Designing a minibinder for large ribosomal subunit protein uL23

Target, large ribosomal subunit protein uL23: MKAYDIIVSPMLTEKTNTQRESINVYVFKVNKRANKKEVGAAIKELFNVTPVSCNLLNIKSKAKVVVSRKGYPIGKGKTSSWKKAYVYLKKEDKIDIF

Starting binder: SEIAEMGRRARTIGEAVRTLERMYRLYARDERAAKRLLWDFSERLVRSFSGRELAEIYDRTERAVARAPGSRATHSRFLFLLRNLLMYFIELLQ

Backbone model:
Amino acid sequence: MKAYDIIVSPMLTEKTNTQRESINVYVFKVNKRANKKEVGAAIKELFNVTPVSCNLLNIKSKAKVVVSRKGYPIGKGKTSSWKKAYVYLKKEDKIDIF
Amino acid sequence: SEIAEMGRRARTIGEAVRTLERMYRLYARDERAAKRLLWDFSERLVRSFSGRELAEIYDRTERAVARAPGSRATHSRFLFLLRNLLMYFIELLQ
Repeated sequence: MKAYDIIVSPMLTEKTNTQRESINVYVFKVNKRANKKEVGAAIKELFNVTPVSCNLLNIKSKAKVVVSRKGYPIGKGKTSSWKKAYVYLKKEDKIDIF
Repeated sequence: SEIAEMGRRARTIGEAVRTLERMYRLYARDERAAKRLLWDFSERLVRSFSGRELAEIYDRTERAVARAPGSRATHSRFLFLLRNLLMYFIELLQ
């Protein structure tokens, strides 16, 4: 599973932005099949930082199917069930998401 | 810039993919410059192409980047950025 299949997208809400700024925690949507080790390795590959720790939560998705005529989503991200990853970094480390 | 001009003139899936390949090559040398171009071009792509066409553009770009010079990490960062920009603008504009 490639690093960008593991790390799907950043979660950019007012709450997660505050957590990032105050305690250097980055929140990501990750593949439901990913474990802590895979998430940590993917973050290292994508952003060249080694997390202090990663905490994963299973998120029950709401069943809303918004599909094209053939049901093809863009990329390989999951829209049904997924995991939330809290990625804790050292103060000197940063992730430039955009 | 020449890449920005290519993006402005791109009308077909093939032209979009070629433009994204050029942006990847810039990204491999200067990530910040490429991010600025990619932001603007991603918005244009979402305004110009259907969801199915955008999926094809992404898939062809992924294959092209896999064959391009650069590390696996650089390939992964670019494709992560592109996918997230397209999904962002799809949600915003469609």

All structures and effects on binding described here are computed predictions, not laboratory measurements.

1. Q: The replacement A55I enlarges Ala55 in binder helix 4, which has no lasting contact with the target. Which direction does predicted binding move?
A: Downward. The mutant cannot be placed reliably on the target, so the starting design remains the incumbent, our best so far. The contacts offer no explanation.

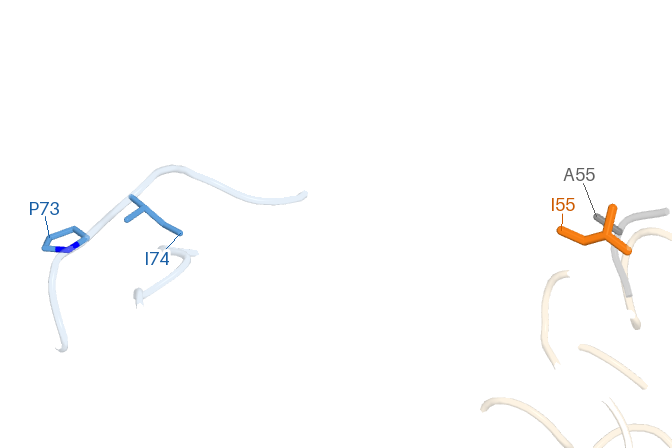
A55I near target Pro73 and Ile74, with the old side chain gray, the new one orange and target residues blue. Dashes in these pictures mark polar contacts in a single prediction; the text follows the consensus of the predictions, so the two can differ.

2. Q: Phe80, in binder helix 5, nestles among target Tyr4, Ile7, Ser9, Pro10, Leu46 and Phe47. What is your verdict on F80V: a help, a hindrance or neither?
A: A predicted hindrance, and Phe80 stays. No convincing binding arrangement emerges, probably because valine is too small to fill this largely hydrophobic site.

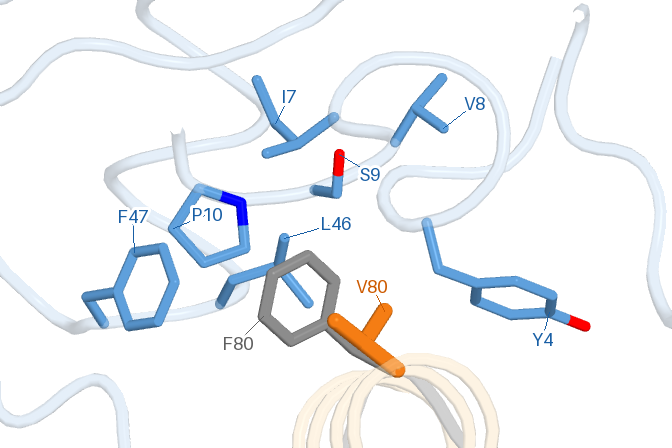
F80V overlaid on the earlier pose, among target Tyr4, Ile7, Pro10, Leu46 and Phe47.

3. Q: N84P replaces binder Asn84 in helix 5, which hydrogen-bonds to the target's Val8 backbone and touches its Ser9 and Phe98. Can you tell me whether or not this compromises binding?
A: Predicted binding is compromised, with no dependable pose, and the incumbent stands. Proline cannot donate that hydrogen bond and may also distort the helix.

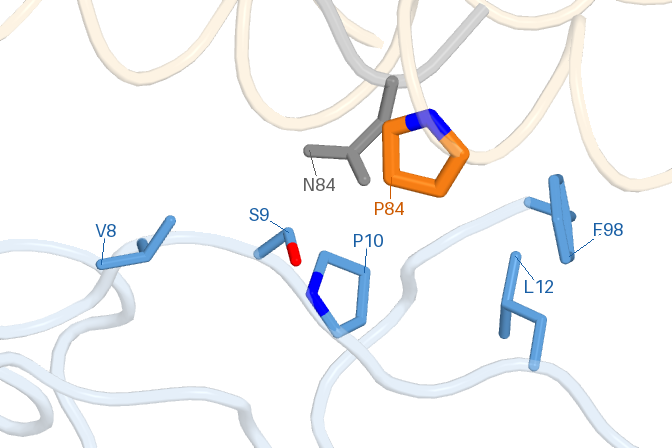
N84P beside target Val8, Ser9 and Phe98.

4. Q: Binder Arg77, also in helix 5, rests against target Leu46. If R77E goes in, is the complex more or less stable?
A: Less stable, by prediction, so Arg77 stays. The binder's placement becomes uncertain, perhaps because the new negative charge repels nearby target Glu45.

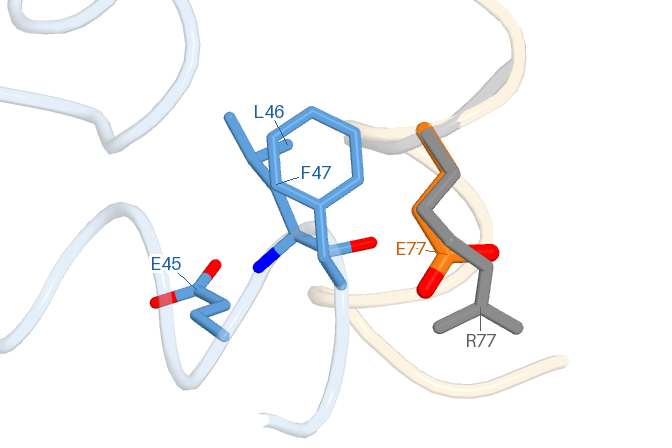
R77E overlaid on the earlier pose, beside target Glu45, Leu46 and Phe47.

5. Q: N84Q lengthens the binder side chain that meets target Val8, Ser9 and Phe98. Would the binder hold on more firmly?
A: Yes, more firmly in the model, and this mutant becomes the incumbent. Gln84 keeps those contacts and adds target Ile97. Binder Arg77 gains a hydrogen bond to the target's Glu45 backbone, while binder Met87 leaves target Ile74. The extra reach may let the helix settle better without giving up the bond to Val8.

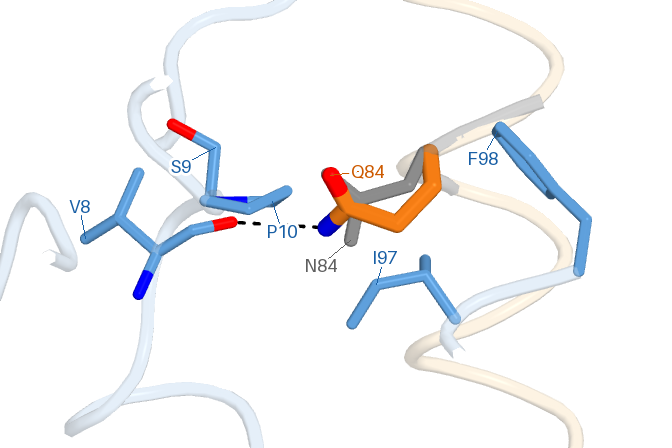
N84Q beside target Val8, Ser9, Ile97 and Phe98.

6. Q: Binder Arg83, in helix 5, hydrogen-bonds to the target backbone at Tyr4, Ile7 and Val8 and leans on target Ile74. Which way does predicted binding move with R83K?
A: Sharply upward, giving a new incumbent. The binder shifts, and Lys83 keeps the Tyr4 and Ile74 contacts while forming a salt bridge with target Asp5. That charge pairing seems worth more than the lost backbone bonds.

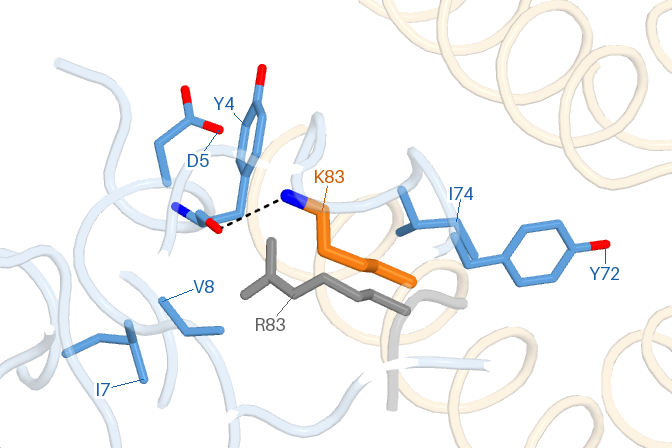
R83K among target Tyr4, Asp5, Ile7, Val8 and Ile74.

7. Q: Binder Tyr58, in helix 4, only grazes target Tyr4. Is Y58W a help, a hindrance or neither?
A: A help to predicted binding, and it joins the incumbent. Trp58 sits against Tyr4, presumably because its larger ring system closes the gap.

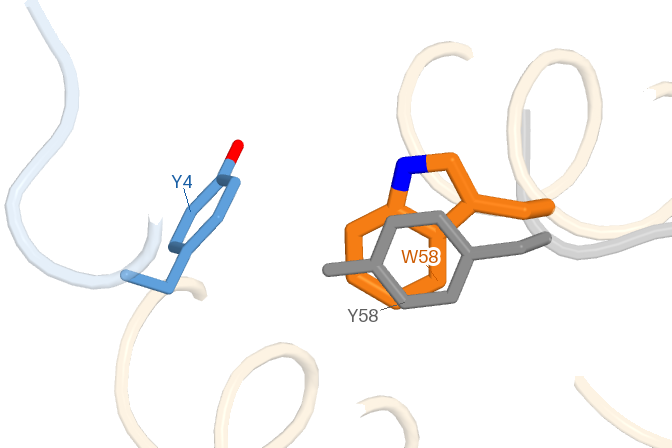
Y58W beside target Tyr4.

8. Q: K83S replaces binder Lys83, which bonds to the target's Tyr4 backbone and pairs with its Asp5. Does this compromise binding, or not?
A: It does, severely, in the prediction, so Lys83 stays. Ser83 loses those interactions and merely brushes target Ile74. The binder shifts, bringing its Leu54 and Ile90 against target Tyr72, but this apparently cannot make up for losing a long, positive side chain.

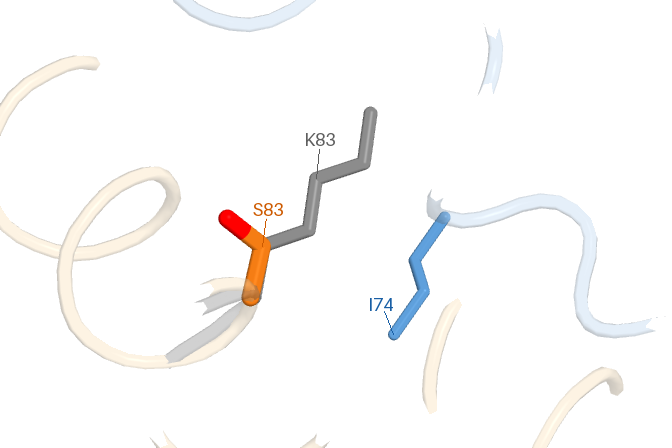
K83S near target Ile74, with the old binder overlaid on the new pose.

9. Q: Binder Leu81, in helix 5, lies against target Phe98. With L81V, would the complex be more or less stable?
A: About equally stable, as modelled, and the incumbent stands. The pose shifts and Val81 scarcely reaches Phe98, suggesting that close packing from this position is dispensable.

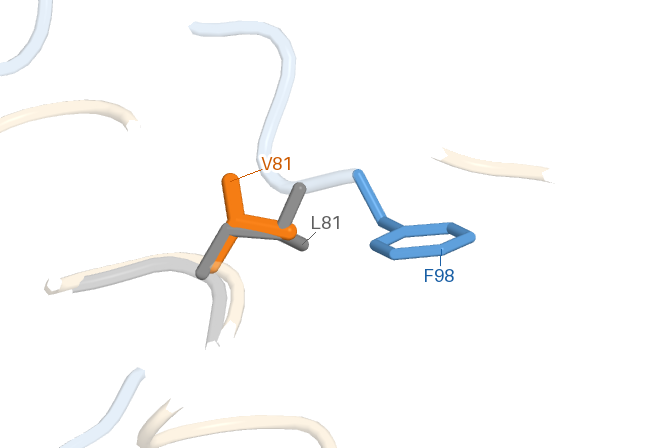
L81V near target Phe98, with the old binder overlaid on the new pose.

10. Q: Binder Gln84 now bonds to the target's Val8 backbone and touches its Phe98. Would Q84N, restoring the original residue, give a firmer hold?
A: No, the predicted hold is far weaker, and Gln84 stays. Asn84 keeps those contacts and adds target Ser9, but binder Arg77 loses a hydrogen bond to the target's Leu46 backbone. The shorter side chain may reach Val8 at the expense of the fit further along the helix.

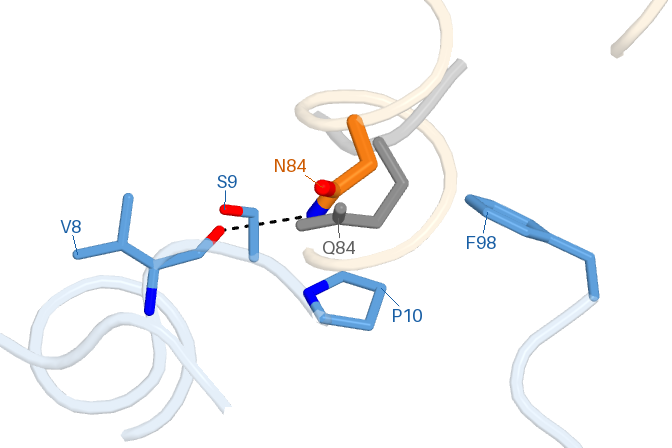
Q84N beside target Val8, Ser9 and Phe98.

11. Q: Binder Leu79, in helix 5, touches target Tyr4. Is the L79F mutant a stronger or a weaker candidate?
A: Weaker, the prediction suggests, so Leu79 stays. Phe79 still meets Tyr4, but binder Lys83 trades its salt bridge with target Asp5 for backbone bonds to target Ile7 and Val8, and binder Leu85 leaves target Phe98. The bulkier ring probably disturbs its neighbours' fit.

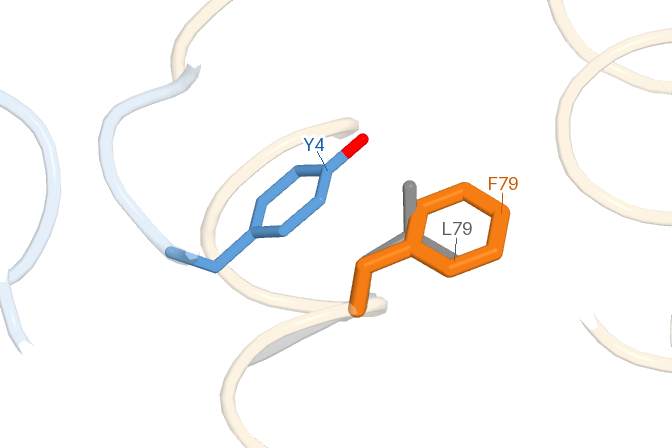
L79F beside target Tyr4.

12. Q: Ser71 lies in a binder loop, without sustained target contact. Which direction does predicted binding move with S71E?
A: Nowhere; it stays roughly flat, and the incumbent is unchanged. Glu71 finds no steady partner on the target either, which likely explains why its charge matters little.

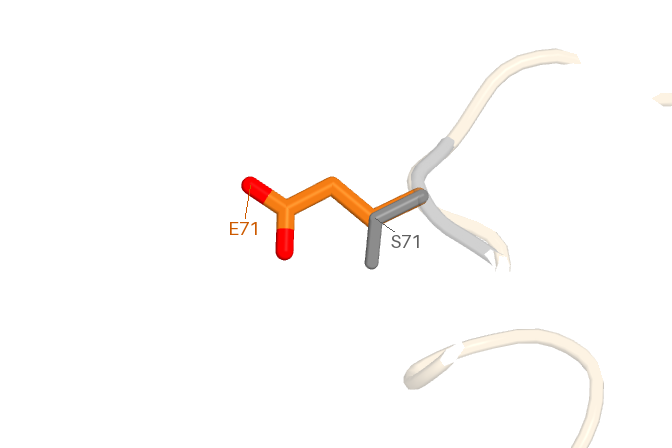
S71E, with no target residue close enough to draw.

13. Q: Binder Arg72, in helix 5, forms a salt bridge with target Glu45. What is your verdict on R72H?
A: Neither help nor hindrance to predicted binding, really, so Arg72 stays. His72 hydrogen-bonds to Glu45, apparently an adequate substitute.

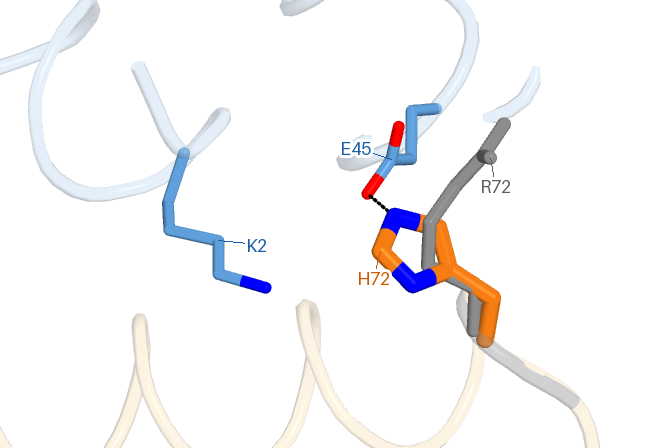
R72H near target Lys2 and Glu45.

14. Q: G7A adds a methyl group at Gly7 in binder helix 1, which does not engage the target. Can you tell me whether binding is affected?
A: Predicted binding is intact but no better, so the incumbent stands. Binder Ala7 also stays clear of the interface, presumably why little changes.

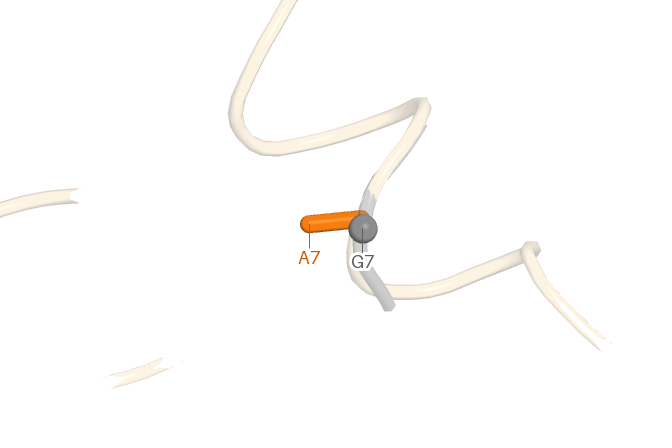
G7A, with the old binder overlaid on the new pose and no target residue close enough to draw.

15. Q: Binder Ala73, in helix 5, lightly touches target Glu45. Would A73S make the binder hold on more firmly?
A: No, less firmly by prediction, and Ala73 stays. Ser73 hydrogen-bonds to the Glu45 backbone, while binder Arg77 loses its backbone bonds to target Glu45 and Leu46. The new hydroxyl may displace a more useful partner.

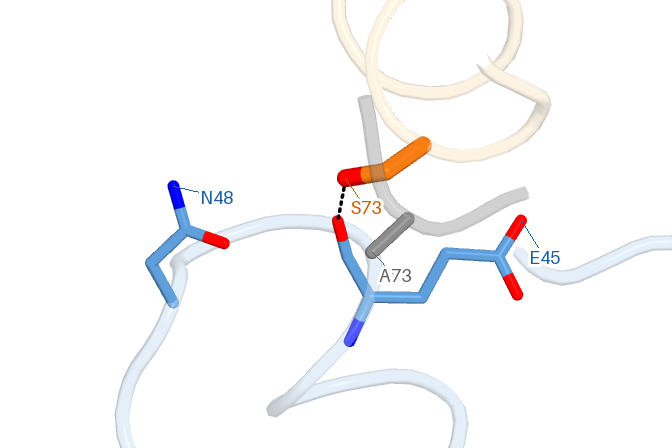
A73S near target Glu45 and Asn48.

16. Q: Q84V puts a branched, nonpolar residue where binder Gln84 bonds to the target's Val8 backbone and touches its Phe98. Is this a stronger or a weaker candidate?
A: Weaker, as computed, so Gln84 stays. Val84 touches target Pro10 and Phe98, and binder Trp39 also reaches Phe98. However, the glutamine's hydrogen bond is gone, and binder Lys83 again exchanges target Asp5 for the target backbone at Ile7 and Val8. The added packing seemingly cannot replace glutamine's reach and polar tip.

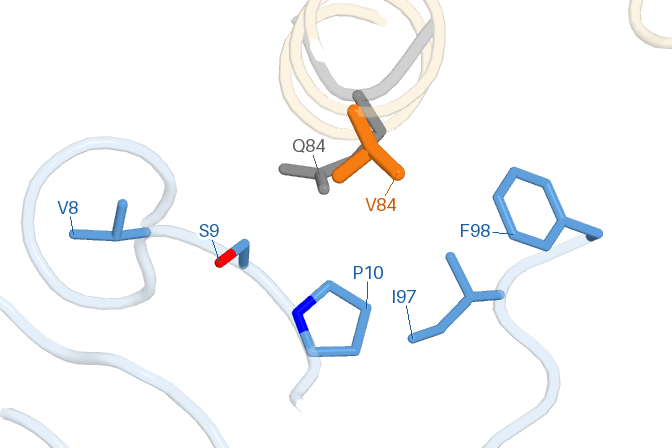
Q84V beside target Val8, Pro10 and Phe98.

The best design carries Y58W, R83K and N84Q. It has a confidently modelled interface and is predicted to bind far better than the starting binder.

Final binder: SEIAEMGRRARTIGEAVRTLERMYRLYARDERAAKRLLWDFSERLVRSFSGRELAEIWDRTERAVARAPGSRATHSRFLFLLKQLLMYFIELLQ

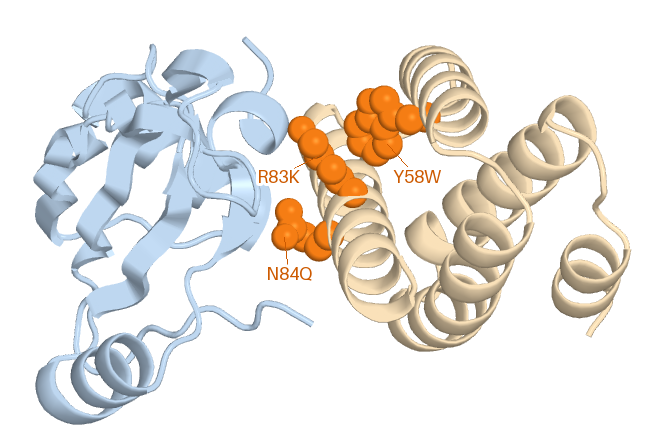
The whole final complex, with the target pale blue, the binder pale orange and the side chains that differ from the start as orange spheres.

What does this target want from a binder? The predictions favor an interface carried mainly by binder helix 5, with a large hydrophobic residue, Phe80, against target Tyr4, Ile7, Leu46 and Phe47. Around target Tyr4, they prefer a broad tryptophan ring at binder position 58 but leucine over phenylalanine at 79, while binder Glu62 supplies a hydrogen bond. Binder Leu81 and Leu85 cover target Phe98, although position 81 tolerates valine.

Among polar residues, the predictions favor binder Lys83 paired with target Asp5, and the long amide of binder Gln84 reaching the target's Val8 backbone. They also favor binder Arg77 bonded to the target backbone at Glu45 and Leu46, with a small, nonpolar neighbour at binder position 73. Either arginine or histidine at binder position 72 can engage target Glu45.

They argue against shrinking binder position 80, shortening 84, or placing isoleucine at 55, glutamate at 77, or serine at 73 or 83. A new contact can cost a more useful one elsewhere, so judge each replacement across the whole predicted interface.